Designing a minibinder for an MT0933-like antitoxin

The target is an MT0933-like antitoxin protein from Streptomycetaceae, and the sequence used may be one domain of it. Its binding site is mostly helical, mixing nonpolar side chains with many lysines and arginines.

Target sequence: MSLKDTLKAKAEHARARAGAKAGDFMEQHGEAIGTRLDKVARTVDEKTKHKYSGKIHKGVDKTKDAMEHLKDGGSKETP

The starting binder, a 90-residue design with four helices: MAKITAAIYLLGAEYLIIELVDLLDKGKMSKKDFRRALDGIKNMSDDPEAKRLINKVIKELKGYILDREAHDRKLARTFDDMEDTTARLR

In silico complex, binder last:
């Protein structure tokens, strides 16, 4: 298993364990959190001379999407 | 509120790191650019615990470029710590 695949599995586990509380928090406070995520993405993009802008923004978008869909992700962990 | 925010920023750092590792592994990002990208992630959270974990992951990823096997074990442990911190939101 590659490092990427290992880290992906752990991030998905962390998301599921965070549960609906993180999703609700994103729904209520998402603008401020999104602004911070976008600012960090901009910093990363600038430090890499805009060579990887799409991938960097996709990472932020995946974070926002994961947080807003935690209720759905958490429910699929039932036996 | 600070705990929930810190946990979200930890997940954000994880997702960004995953995309960067993908680029590096596919040969689409230079080691220098990888290091620069990681430095940009250092400011993801102002929470002391989250900041420490993010900085630890960044340090371990910079070492990953040099010694893949040893650093895979360290990275896995650090991500477990991030998962445990995130789980405290339940």
């Amino acid at each position: 298993m590659s490092l990427k695949d290992t880290l992906k599995a752990k991030a998905e586990h962390a998301r599921a364990r965070a549960g609906a509380k993180a999703g609700d928090f994103m729904e209520q406070h998402g603008e401020a959190i999104g602004t911070r995520l976008d600012k960090v993405a901009r910093t990363v993009d600038e430090k890499t001379k805009h060579k990887y802008s799409g991938k960097i923004h996709k990472g932020v978008d995946k974070t926002k999407d994961a947080m807003e869909h935690l209720k759905d992700g958490g429910s699929k962990e039932t036996p | 509120m600070a705990k929930i925010t810190a946990a979200i920023y930890l997940l954000g750092a994880e997702y960004l790191i995953i995309e960067l590792v993908d680029l590096l592994d596919k040969g689409k990002m230079s080691k220098k650019d990888f290091r620069r990208a990681l430095d940009g992630i250092k400011n993801m959270s102002d929470d002391p615990e989250a900041k420490r974990l993010i900085n630890k992951v960044i340090k371990e990823l910079k070492g990953y470029i040099l010694d893949r096997e040893a650093h895979d074990r360290k990275l896995a442990r650090t991500f477990d710590d991030m998962e445990d911190t995130t789980a405290r939101l339940r």

All structures and outcomes here are computed, not measured: effects on binding are predicted by scoring modelled interfaces. Each candidate edits binder residues in the running best, initially the starting design, and its edits are carried forward only if it is superior.

Problem: What does V21S+D80N, in helices 1 and 4, do to predicted binding?

Solution: It stays about the same. Serine retains little of the valine's packing against target L3 and K4, and neutral asparagine gives up the salt bridge to target K10. Neither interaction appears essential.

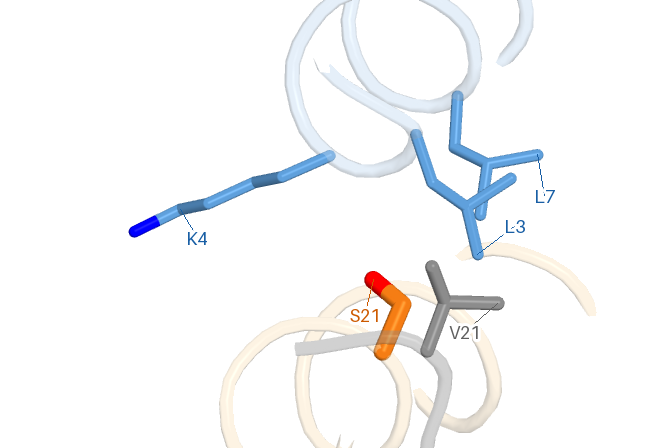
V21S beside target L3, K4 and L7, with the old side chain gray, the new one orange and target residues blue. The close-ups each come from a single predicted structure, whose polar contacts are dashed; some don't hold up in repeat predictions, and the text doesn't count them.

Problem: How does E19R+D46E fare, reversing a charge in helix 1 and lengthening a loop acid?

Solution: The candidate is level with the running best. Binder position 19 trades salt bridges with target K55 and K62 for packing against target G59, while binder E46 keeps the bridge to target R36 and also rests against it. New packing may offset the lost attraction.

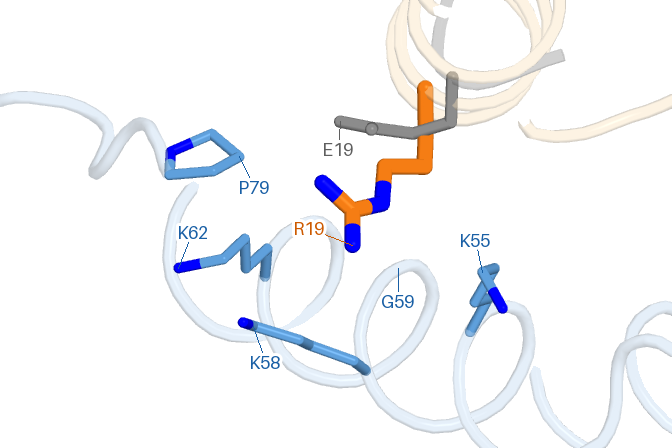
E19R with target K55, K58, G59 and K62.

Problem: Does R36Y, in helix 2, change the complex's predicted stability?

Solution: Not appreciably. Tyrosine lies against target K47 as arginine does, and removes a positive charge near target K49. That repulsion seems to cost little.

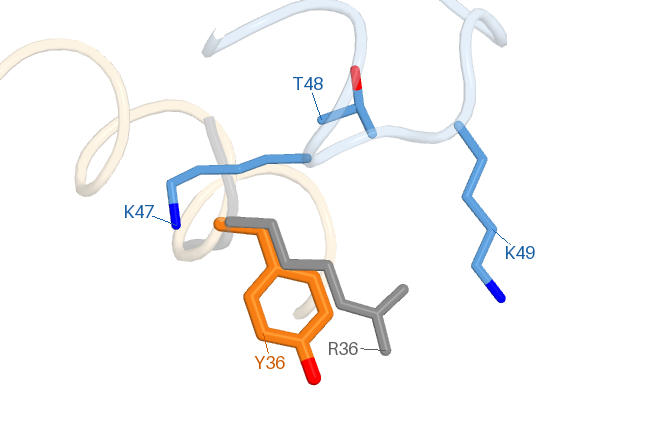
R36Y near target K47, T48 and K49.

Problem: What follows from L23K+A87Q, in helices 1 and 4?

Solution: The candidate is predicted to bind about as well. Lysine stays against target K55 but loses the leucine's contact with target Y52. Glutamine has no consistent partner, where alanine only grazes target R17.

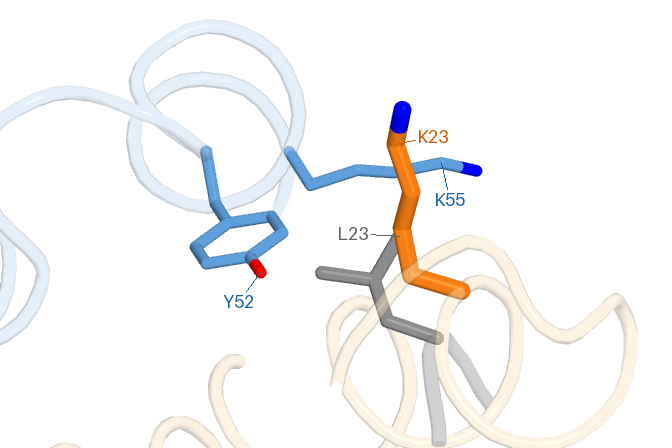
L23K alongside target Y52 and K55.

Problem: What happens with E19K+D22L, both in helix 1?

Solution: Predicted binding is far weaker. The original acids form salt bridges, binder E19 with target K55 and K62, and binder D22 with target K4 and K55. The candidate cannot be placed reliably, so its contacts are unknown. Removing both acids and adding a positive charge probably suits this lysine-rich surface poorly. Since the candidate carrying E19R holds level, suspicion falls on D22L or the combination, though neither edit is tested alone.

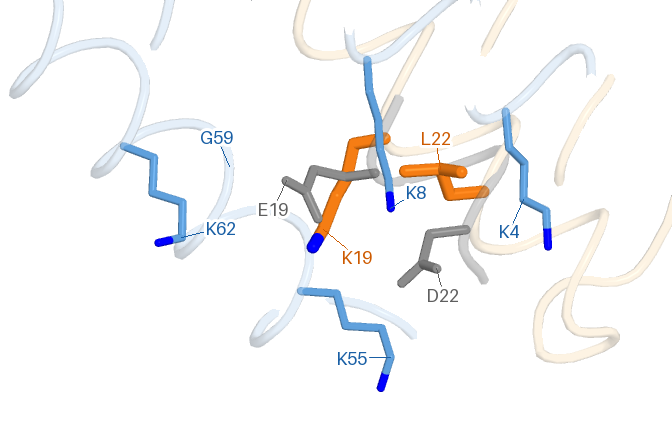
E19K+D22L with target K4, K8, K55 and K62.

Problem: How does K28S+D33E, in a loop and helix 2, compare?

Solution: It is about equal by the score. Glutamate preserves the aspartate's salt bridge to target K51 and its hydrogen bond and packing with target Y52. Binder position 28 goes from brushing that tyrosine to a backbone hydrogen bond with it, without evident benefit.

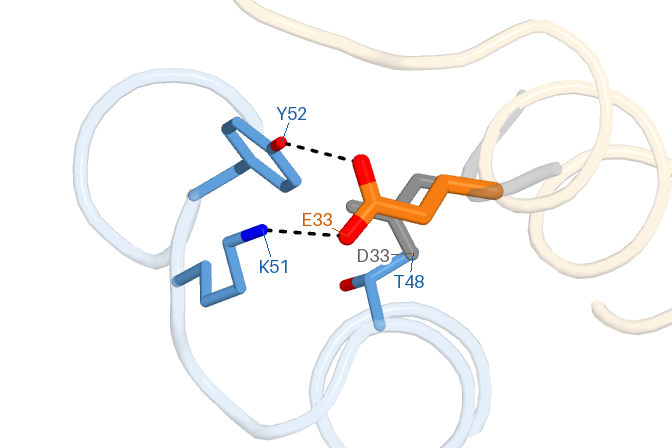
D33E beside target T48, K51 and Y52.

Problem: What is the effect of D72R+L75I, both in helix 4?

Solution: The pair is predicted to stabilize the complex, and this candidate becomes the running best. Where aspartate hardly reaches target L3, arginine lies against target S2 and L3 and hydrogen-bonds to the backbone of target M1. Binder position 75 shifts its packing from target L3 to L7. The longer arginine may help secure the target's N-terminus, but either edit could contribute.

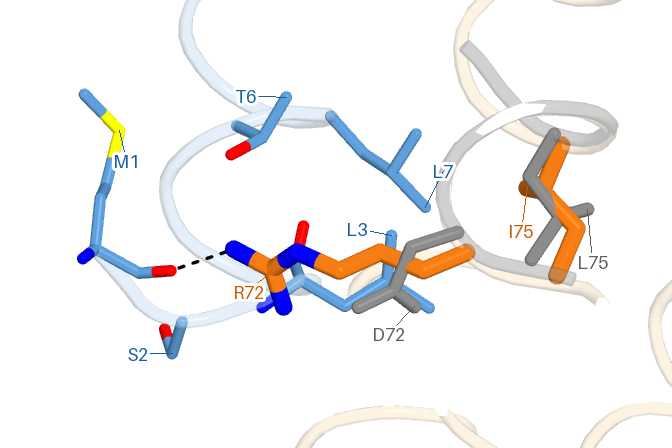
D72R+L75I with target M1, S2, L3 and L7.

Problem: Does shortening a helix 1 side chain with I18V matter?

Solution: Predicted binding is essentially unchanged. Valine meets target K4, L7 and K8 just as isoleucine does, so the extra carbon seems dispensable.

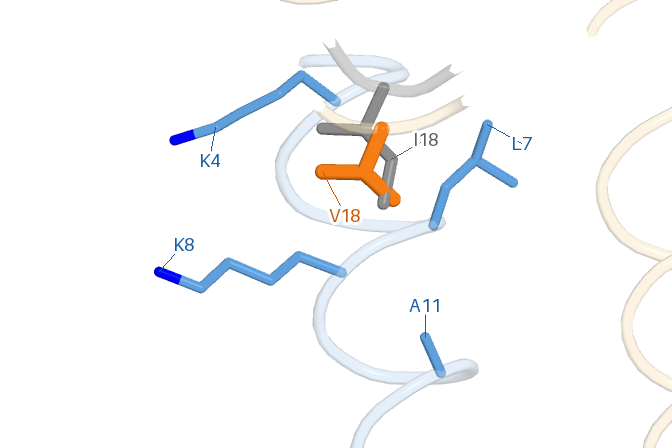
I18V among target K4, L7, K8 and A11.

Problem: What about enlarging one in the same helix with I8W?

Solution: The candidate roughly ties the running best. Tryptophan keeps contact with target M26, I33 and M67, loses target F25, and reaches target R15, A66 and L70. The patch apparently accepts a large ring, but touching more residues need not improve a design.

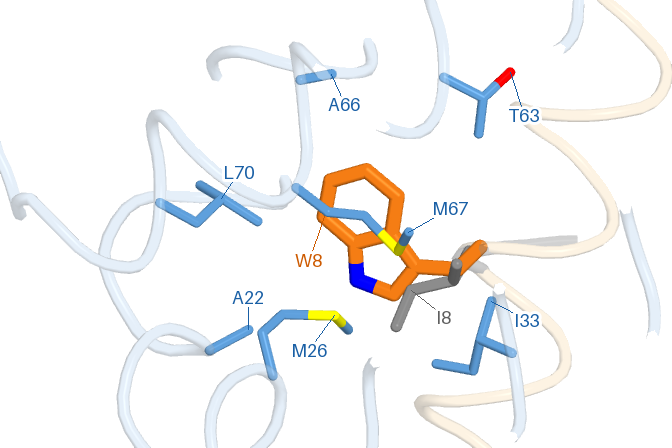
I8W among target M26, I33, A66, M67 and L70.

Problem: How does M1S+R90A, at the binder's two ends, turn out?

Solution: It is predicted to bind better, and both edits are carried forward. Serine largely gives up the methionine's contact with target F25, while position 90 exchanges a backbone hydrogen bond to target K21 for packing against target A18. Elsewhere, binder E19 gains a salt bridge to target K58. Shedding a positive charge near a basic surface may help, although the edits' effects cannot be separated.

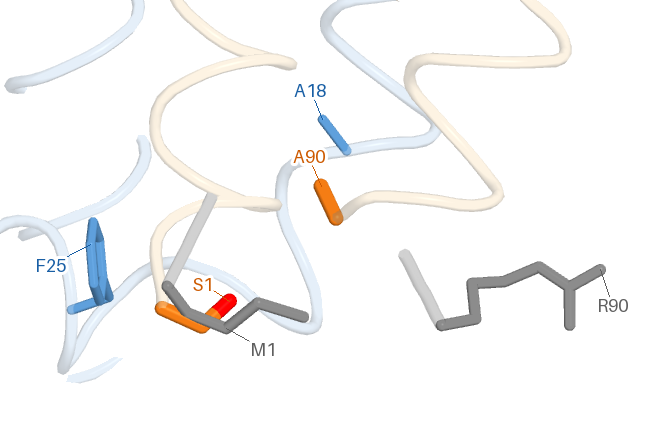
M1S+R90A with target A18 and F25, the old binder laid onto the new pose.

Problem: What does I4F+D80E, in helices 1 and 4, do?

Solution: It is predicted to destabilize the complex. Phenylalanine adds target M26 to the isoleucine's contacts with target A22 and F25, and glutamate keeps the bridge to target K10. However, binder Y9 loses target L37, and binder E19 loses its bridge to target K58. The ring may nudge helix 1, but the longer acid could also be responsible.

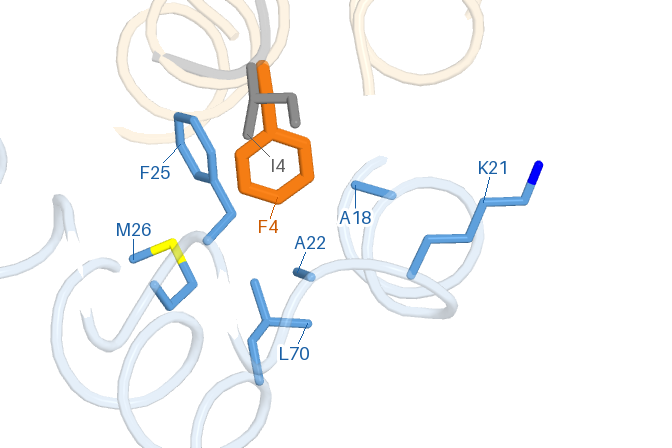
I4F near target A22, F25 and M26.

Problem: Where does Y9M+D39M, in helices 1 and 2, stand?

Solution: Predicted binding is much the same. Binder M9 keeps the tyrosine's contacts with target R36 and L37 but not I33, while binder M39 settles against target K47, which the aspartate only skims. Gain and loss may cancel.

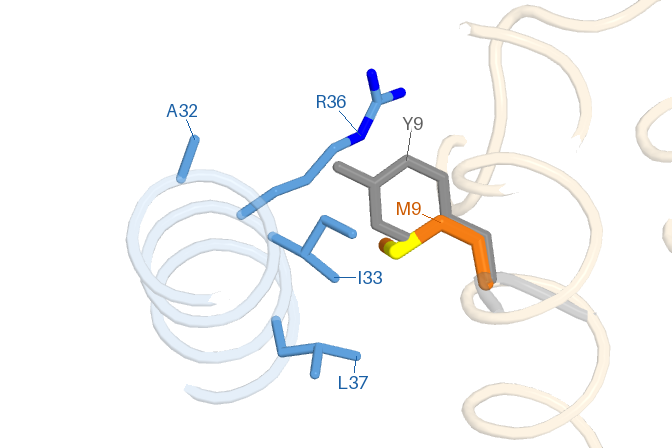
Y9M with target I33, R36 and L37.

Problem: What comes of R36K, which keeps the positive charge in helix 2?

Solution: The candidate is neither superior nor inferior by the score. Lysine still rests on target K47, without the arginine's close approach to target K49. As with tyrosine, relieving that repulsion makes little difference.

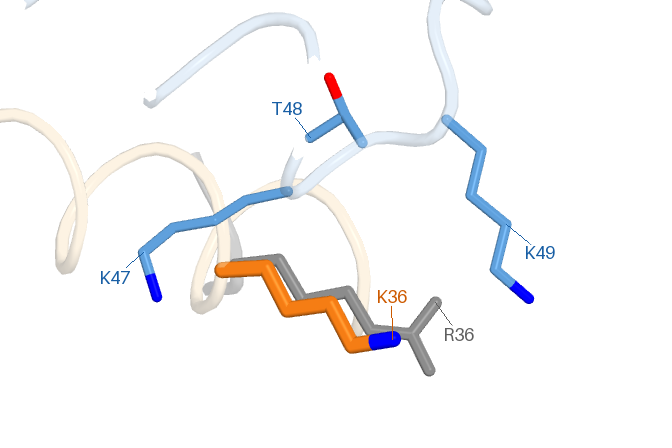
R36K beside target K47, T48 and K49.

Problem: How does E14L+S45E, in helix 1 and a loop, fare?

Solution: It is predicted to bind worse. Leucine packs against target A11, which glutamate merely grazes, and position 45 loses its faint contact with target R36. Binder M44 also parts from target L37, and binder E19 from target K58. These indirect losses may matter, but the contacts do not single out a cause.

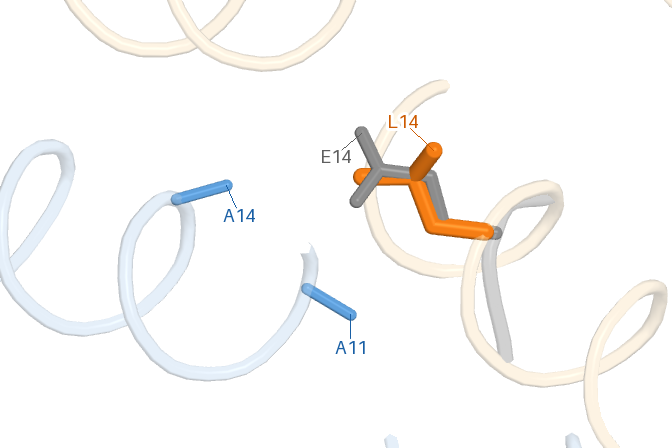
E14L near target A11 and A14.

Problem: What happens when G12Q adds a side chain in helix 1?

Solution: Predicted binding is stronger, and the edit joins the running best. Glycine scarcely reaches target L37 and T63, whereas glutamine packs against both and against target M67. It probably fills a gap, and its greater helix propensity may help too. As the only edit, it earns the credit.

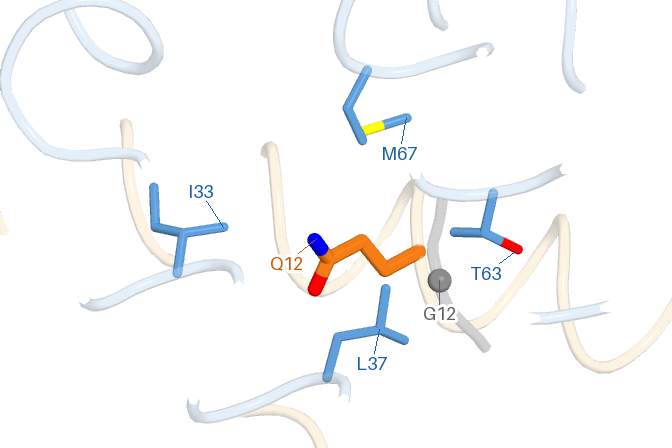
G12Q among target I33, L37, T63 and M67.

Problem: What results from M29L+A37V, in a loop and helix 2?

Solution: The candidate is inferior by the score. Leucine keeps the methionine's contact with target Y52, and valine presses on target V44, which alanine hardly meets. Binder I8 loses target A22, and binder D39 loses target K47. Branched valine may crowd the site or suit the helix less well, but its effect is not isolated.

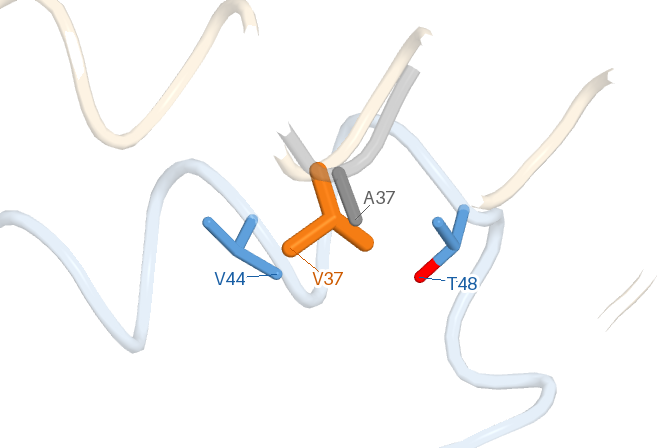
A37V beside target V44 and T48.

The overall best design carries M1S+G12Q+D72R+L75I+R90A and is predicted to bind far better than the start, with a confidently modelled interface.

Its sequence: SAKITAAIYLLQAEYLIIELVDLLDKGKMSKKDFRRALDGIKNMSDDPEAKRLINKVIKELKGYILDREAHRRKIARTFDDMEDTTARLA

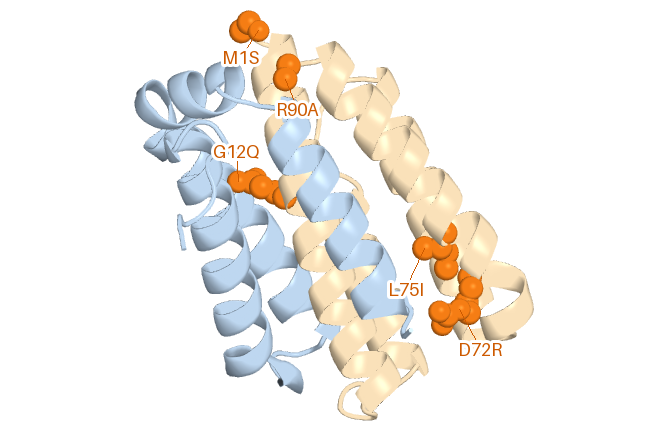
The whole final complex, with the target pale blue, the binder pale orange and side chains that differ from the start as orange spheres.

The predictions favor a binder whose helix 1 lays a largely nonpolar face, including I4, I8, L11, Y15 and I18, along the target's helices, with glutamine rather than glycine at 12 reaching target L37, T63 and M67. They favor binder R72 together with I75 at the target's N-terminus, where binder F79 also packs, and small residues at both ends of the binder as a pair. Binder acids at 19, 33, 46 and 80 complement the target's positive charges, though not every bridge is needed, and binder positions 8, 18 and 36 tolerate the alternatives tried.

Above all, the predictions argue against losing the acids at binder positions 19 and 22 together. They also disfavor I4F+D80E, E14L+S45E and M29L+A37V, each of which adds local nonpolar contact while contacts elsewhere are lost.